Mutations in a minibinder designed against a WYL domain-containing protein

The target was a WYL domain-containing protein from Enterobacteriaceae, possibly a single domain of it, and the binder was a 64-residue miniprotein.

Target sequence: MQRKQALVVDYRSMTNEPAIRTLYPTAFAHDGHRWHVRAYCFKSKMFKDFVLGRFFKIVEFVSPPTSIPQDVDWNTFIDVVIGPNPNYDMNKRLSIEHDYQMVKGEAKIHIRKAQLYYLNRRLNLDINSDGSIDDKQQIIMLRIDESKTY

Starting binder sequence: NNVDFDVEKILKFTSEEKREKLRKLQEKSPEGVVYFDDAIEALKKLGFTEEEAMFILLILGLPQ

Predicted complex (target, then binder):
Amino acid sequence: MQRKQALVVDYRSMTNEPAIRTLYPTAFAHDGHRWHVRAYCFKSKMFKDFVLGRFFKIVEFVSPPTSIPQDVDWNTFIDVVIGPNPNYDMNKRLSIEHDYQMVKGEAKIHIRKAQLYYLNRRLNLDINSDGSIDDKQQIIMLRIDESKTY
Amino acid sequence: NNVDFDVEKILKFTSEEKREKLRKLQEKSPEGVVYFDDAIEALKKLGFTEEEAMFILLILGLPQ
């Protein structure tokens, strides 16, 4: 049975400014570092992720929206294909392939599309806007393969 | 509005049950995902209202 209430919360981001949000939470998800709350945000009219532990209080309980859209990014699975930094010499590349259990220089990380942002930040997979790769970056994203919706 | 319910009694009552519920929710979630509706229903079976369950999950951070 569907939950009958959404809530108005005092959520405090990194700016330390109180931010009043009206949310309909749907899931907790751990990104390898901490728990996040997946919630429909009334103002944004989209699902967003909020850090668990930054909810300071519940201001009030309110009716949920008459309809909540499907959380497409949450229900879409992707395979993030990673490989070693191609600028590394053979010994470094082989060590990285071992560390990540790669096969033929590749490993797949199966996640929800909604979790891609956190994966990138945790693994430092973004390359520079000019296409260069930071020397400290051990792995890069080679491609994203979309999986079947579950 | 139900933000005025007795928070101190909820905190005292849930400290032991919070640990057990957290353990059970984490055991059911091999992907590191716990759905809110499932957590709410589990807490309602323990005698909490939906509103108390939301407080426990969000403010007390039960999955933590």

The site consisted mainly of strands and loops. It combined hydrophobic target residues, including L7, F28, W35, V37, F55, I58, F61 and W74, with the polar R3, Q5 and R112. The binder met it with a short strand, its third and fourth helices and several loops. All structures and effects described here were predicted by computation, not measured.

Each round altered the best design so far, called the template. Below, residues belong to the binder unless assigned to the target.

In round 1, N1K and M54A were predicted to leave affinity about as it was. The terminal N1 had hydrogen-bonded to target E60, which lysine only grazed. M54, in the fourth helix, had rested against target R3, Q5, L7 and F61, whereas alanine reached only L7 and F61. The lost contacts appeared to matter little, and the starting design remained the template.

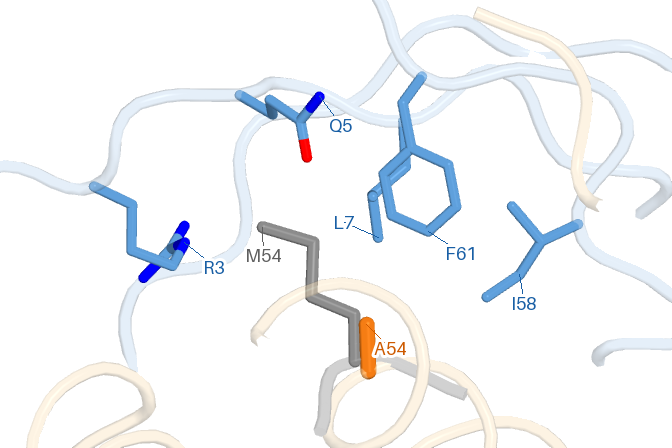
M54A with target R3, Q5, L7, I58 and F61, showing the old side chain in gray, the new in orange and target residues in blue. The close-ups each come from a single predicted structure, whose polar contacts are dashed; the text counts only contacts that most of the models share.

The round 2 variant, V7P, L11E, I40V and F55Y, showed a predicted gain in affinity and became the template. Position 55, in the fourth helix, lay against target I58 with either aromatic ring. Positions 7 and 11, in the first helix, made no lasting target contact, and position 40 still only brushed target R3. The contacts did not explain the gain.

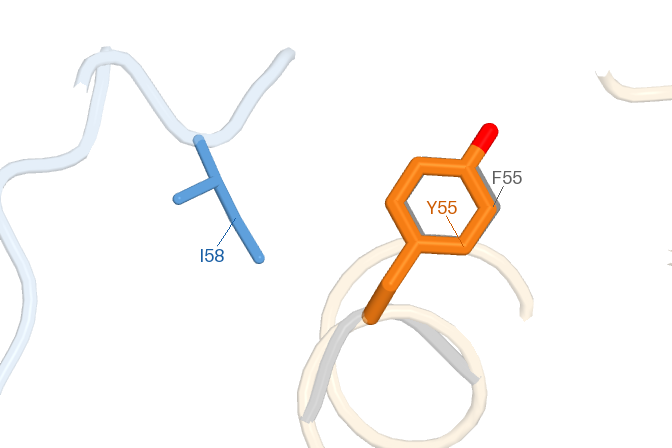
F55Y beside target I58.

When F36S and L58V were made in round 3, predicted affinity fell sharply, and the binder could not be placed reliably. F36, in the third helix, had contacted target R3, P25, T26 and F28, with a backbone hydrogen bond to T26. L58, in the fourth, had nestled against target L7, V37 and F55. Shrinking both probably removed much hydrophobic packing, although their effects could not be separated.

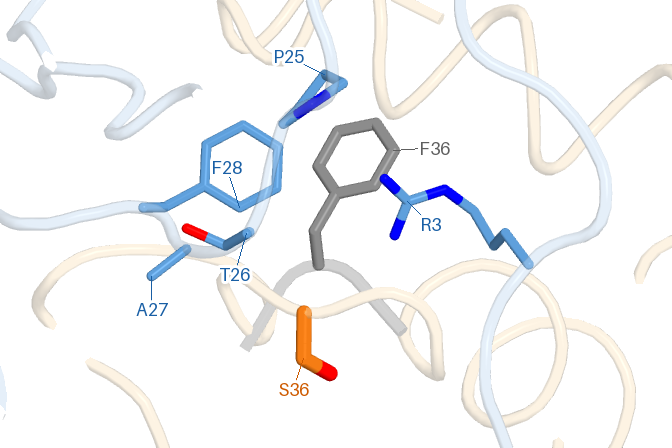
F36S overlaid on the template's pose, with target R3, P25, T26, A27 and F28.

Scoring Q26W, L57I, L58A and L62V in round 4 suggested much poorer binding. Alanine at 58 still touched target F55 but no longer reached L7 or V37. I57 and V62 kept their predecessors' partners, and W26 added target F28 to the existing contact with target W35. A gap left at position 58 was the likeliest cause.

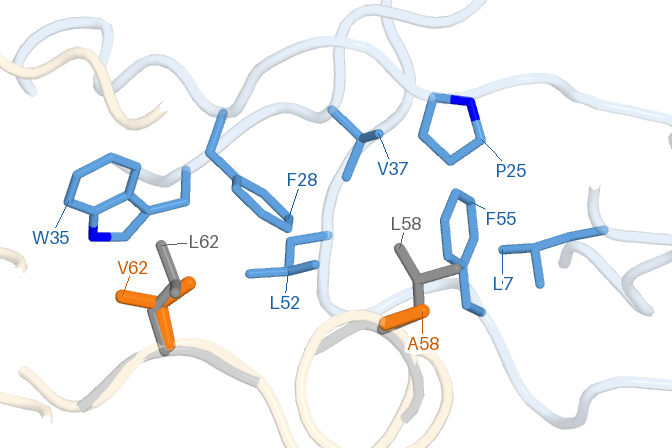
L58A and L62V among target L7, P25, F28, W35, V37, L52 and F55.

In round 5, D4N, F13K and Q26I were predicted to improve affinity, and all were carried forward. Position 26, in the second helix, leaned on target W35 before and after, and a nonpolar isoleucine may have suited the indole ring better than glutamine. Loop positions 4 and 13 had no persistent target contact but could have contributed indirectly.

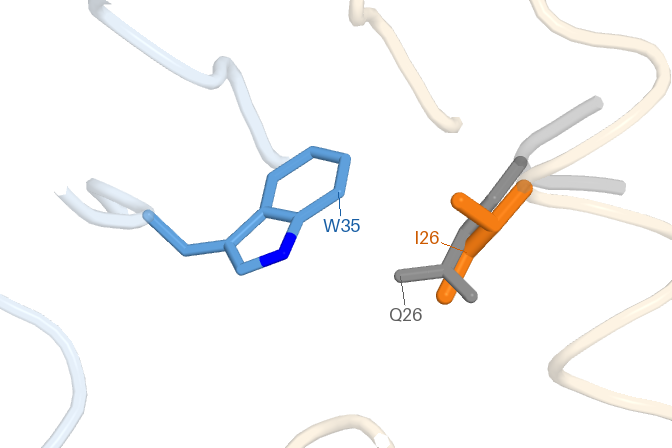
Q26I next to target W35.

The round 6 variant, V33D and E50Q, showed a large loss in predicted affinity. In the strand, position 33 traded packing against target W74 for a salt bridge to target R112. E50 had contacted target R3 and hydrogen-bonded to the backbone of target K4 and Q5, which the neutral glutamine scarcely reached. The backbone bond from G32 to target H30 also disappeared. The new salt bridge apparently could not offset these losses.

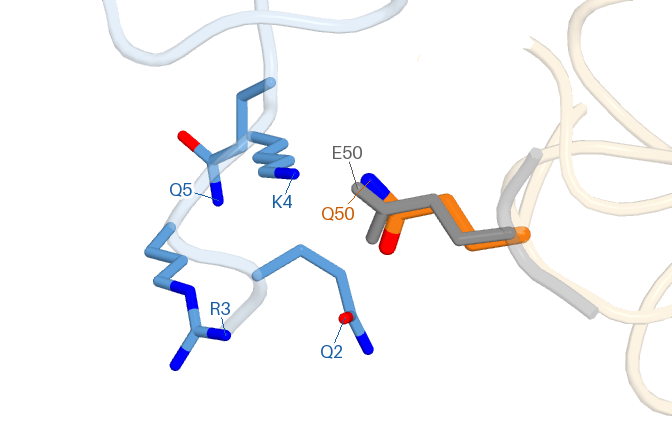
E50Q with target Q2, R3, K4 and Q5.

With Y35F, L57E, L58H and G61A in round 7, modelled affinity dropped steeply, and no dependable binding mode emerged. Y35 had hydrogen-bonded to target W74 and R112, L57 had lain against target F28, and G61 had skimmed target L52. Removing the tyrosine hydroxyl and putting polar groups in place of both leucines plausibly harmed hydrogen bonding and hydrophobic packing together.

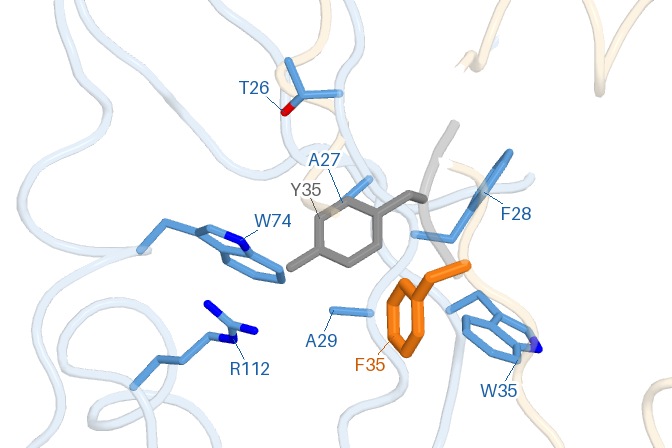
Y35F overlaid on the template's pose, with target residues including A27, F28, W74 and R112.

Evaluation of Y55M and L58Q in round 8 pointed to much weaker predicted binding. The variant's position was uncertain, so its contacts could not be read. Methionine replaced the ring facing target I58 but remained nonpolar, whereas glutamine would have brought an amide against target L7, V37 and F55, probably the costlier change.

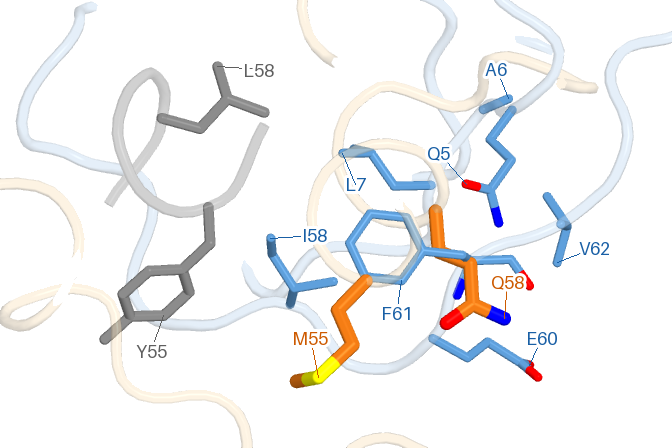
L58Q and Y55M overlaid on the template's pose, with target residues including Q5, L7, I58 and F61.

In round 9, N1Y and Y55M were predicted to leave affinity essentially unchanged, and the template was kept. M55 preserved the contact with target I58. Y1 found no steady partner, N2 lost its backbone bond to target V59, and V3 lost contact with target I58 and F61. Tolerance of Y55M here implicated L58Q in the previous round.

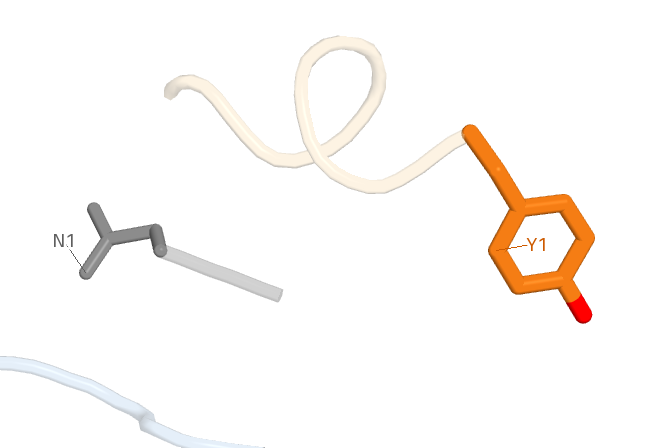
N1Y, with the template overlaid on the new pose and no target residue near enough to draw.

The round 10 variant, I26N, E51Q, Y55F and L57A, gave a large computed loss in affinity and had no well-defined placement. E51 had hydrogen-bonded to target Q5 and contacted target F61. Phenylalanine at 55 had been accommodated in the starting design, so suspicion fell more on E51Q and on reduced nonpolar cover of target W35 and F28 by positions 26 and 57.

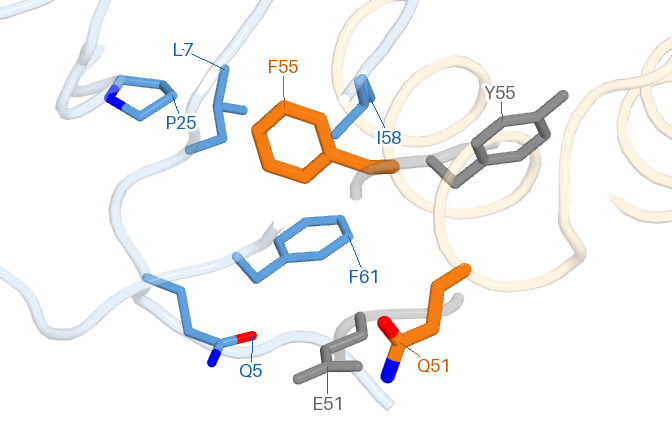
Y55F and E51Q with target Q5, L7, P25, I58 and F61.

When E31L, A39Y and I59R were introduced in round 11, predicted affinity declined greatly. Leucine at loop position 31 abolished a salt bridge to target R112. I59 had fitted against target F55, K57 and I58, while arginine instead contacted target F56 and bonded to its backbone. Y39 gained packing against target F28, but I26 lost target W35. The new contacts seemed poor substitutes for the old.

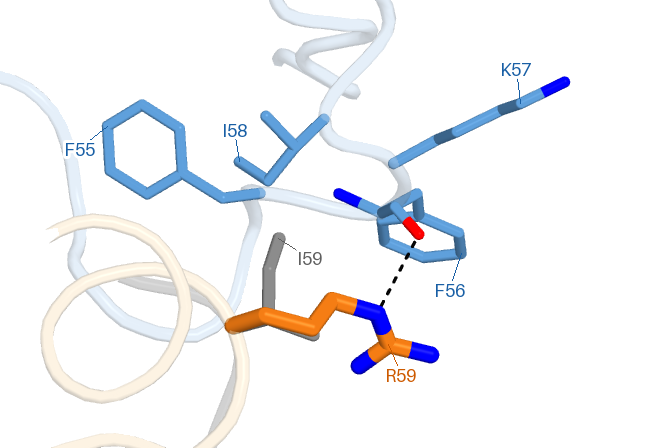
I59R with target F55, F56, K57 and I58.

Scoring N1W and N2H in round 12 suggested little change in binding, and neither was retained. W1 settled against target V59, which asparagine had only grazed, while H2 gave up the backbone hydrogen bond to that residue. Either the effects cancelled or, as rounds 1 and 9 also implied, the amino terminus contributed little.

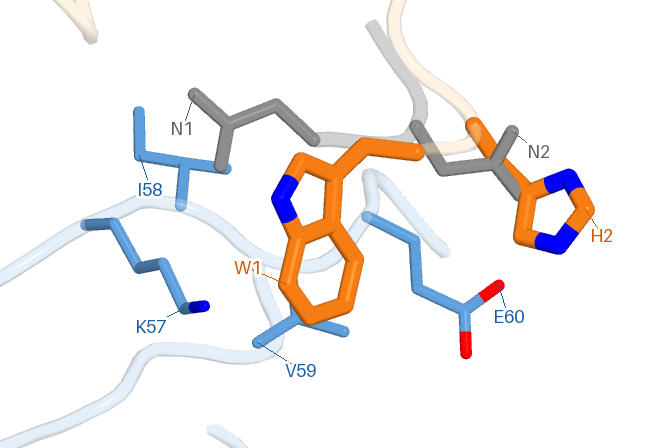
N1W and N2H alongside target K57, I58, V59 and E60.

The round 13 variant, N4D, K13A, E31L and Y55Q, showed a large predicted loss in affinity. Positions 4 and 13 still had no stable partners, and L31 again forfeited the salt bridge to target R112. Q55 remained against target I58, but offered a polar amide where aromatic rings and methionine had been accepted. The recurrence of E31L suggested that the salt bridge mattered, although it was never tested alone.

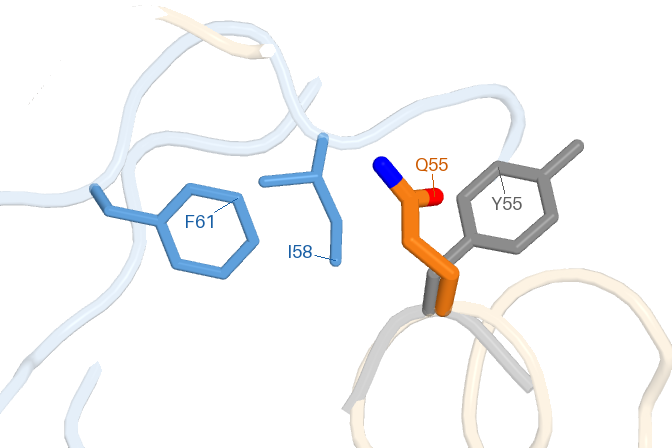
Y55Q with target I58 and F61.

With M54Q and L58W in round 14, computed affinity fell. Tryptophan kept the leucine's partners and extended to target L23 and P25, while Q54 retained only target L7 and F61. F36, D37 and E50 all lost interactions with target R3, including the D37 salt bridge. The bulky ring may have nudged the binder aside, while its hydrophobicity perhaps made this loss milder than those of the earlier variants at 58.

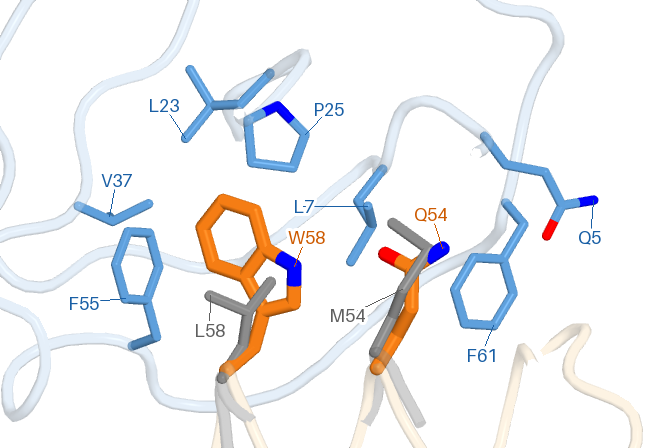
L58W and M54Q among target Q5, L7, L23, P25, V37, F55 and F61.

Modelling F36E and L58K in round 15 suggested far poorer binding and yielded no trustworthy arrangement of the complex. Both mutations placed charges where nonpolar side chains had covered the target. Even with target R3 near position 36, the cost of burying those charges was probably too high.

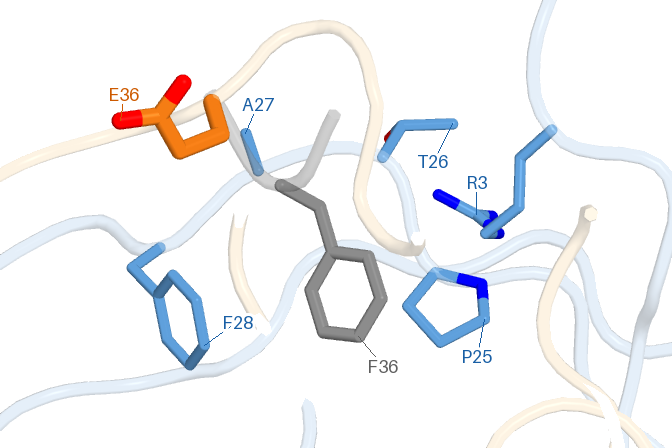
F36E overlaid on the template's pose, with target R3, P25, T26, A27 and F28.

In round 16, N2K, Y35T, I56F and L62I were predicted to weaken affinity severely. T35 lost the tyrosine's packing against target A27 and W74 and its hydrogen bonds to target W74 and R112. Nearby, G32 lost its bond to target H30, and V34 its packing against target F28 and W35. K2 lacked the backbone bond to target V59, but that loss had been tolerated before. Since I62 kept the same partners and position 56 had none, loosening of the strand by Y35T was the most plausible cause.

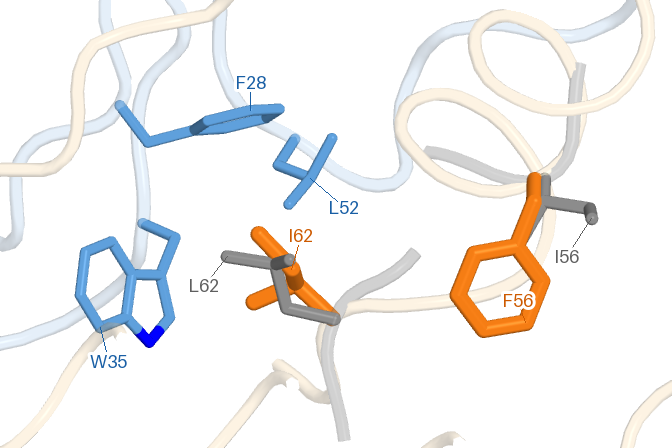
L62I and I56F with target F28, W35 and L52.

The round 17 variant, I26V, V34K and D37E, showed a large loss in modelled affinity and could not be positioned with confidence. V34 had paired its backbone with target F28 and tucked its side chain against target F28 and W35, a setting likely to disfavor lysine. Shortening I26 and lengthening D37, the salt-bridge partner of target R3, may have added to the loss.

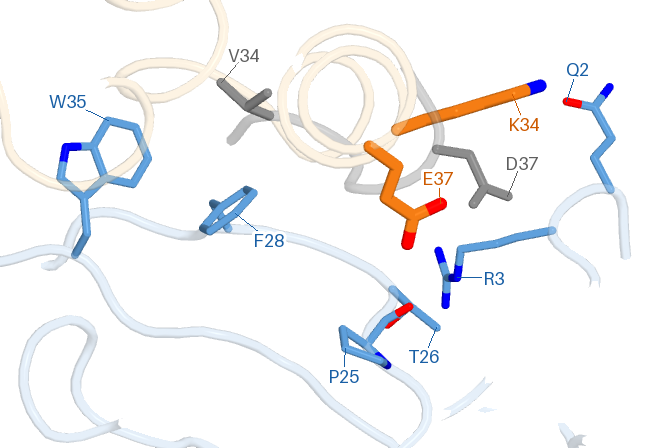
V34K and D37E overlaid on the template's pose, with target Q2, R3, P25, T26, F28 and W35.

When T14H and L60Y were made in round 18, predicted affinity climbed, and both were kept. Neither position 14, in a loop, nor position 60, in the fourth helix, made sustained contact with the target before or after. The contacts offered no explanation for the gain.

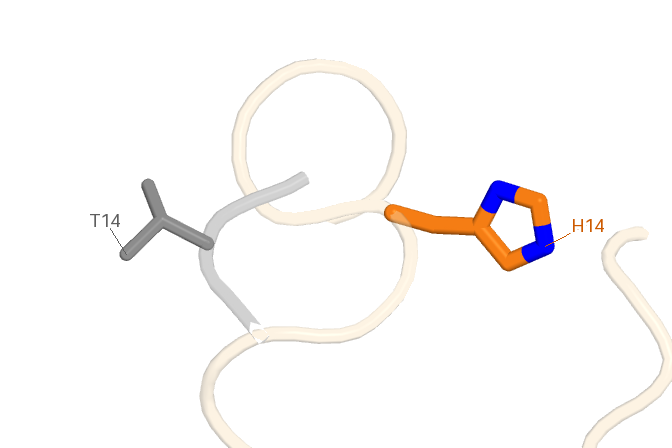
T14H, with the template overlaid on the new pose and no target residue near enough to draw.

The round 18 design was the best overall and was predicted to bind far better than the starting design. It combined V7P, L11E, I40V and F55Y from round 2, D4N, F13K and Q26I from round 5, and T14H and L60Y.

Final binder sequence: NNVNFDPEKIEKKHSEEKREKLRKLIEKSPEGVVYFDDAVEALKKLGFTEEEAMYILLIYGLPQ

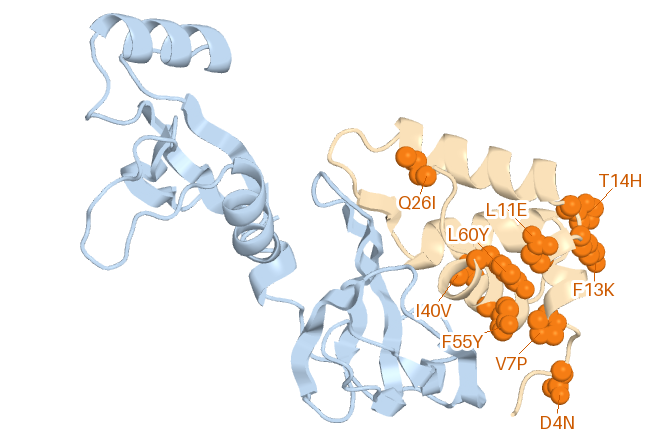
The final complex, with the target in pale blue, the binder in pale orange and side chains that differ from the start as orange spheres.

The predictions favored a binder that preserved its central hydrophobic contacts, while gains came from combined changes at positions 26 and 55 and at positions with little or no target contact. Because mutations always came in groups, each positional preference was an inference. The best supported was leucine at 58, against target L7, V37 and F55, since every variant with a smaller, polar, charged or bulkier residue there fared worse. Around it, the predictions favored phenylalanine at 36 and leucine at 57 against target F28, isoleucine at 26 against target W35, and isoleucine at 59 with tyrosine or methionine at 55 against target I58.

They also favored valines at 33 and 34 and tyrosine at 35 in the strand, together with acidic residues at 31 for target R112, at 37 for target R3 and at 50 for the backbone of target K4 and Q5. Positions 1 and 2 tolerated change, and 54 accepted alanine. The changes to avoid, by these predictions, were shrinking the central hydrophobic side chains, placing polar or charged groups against the target's nonpolar surface, and giving up established interactions for new contacts nearby.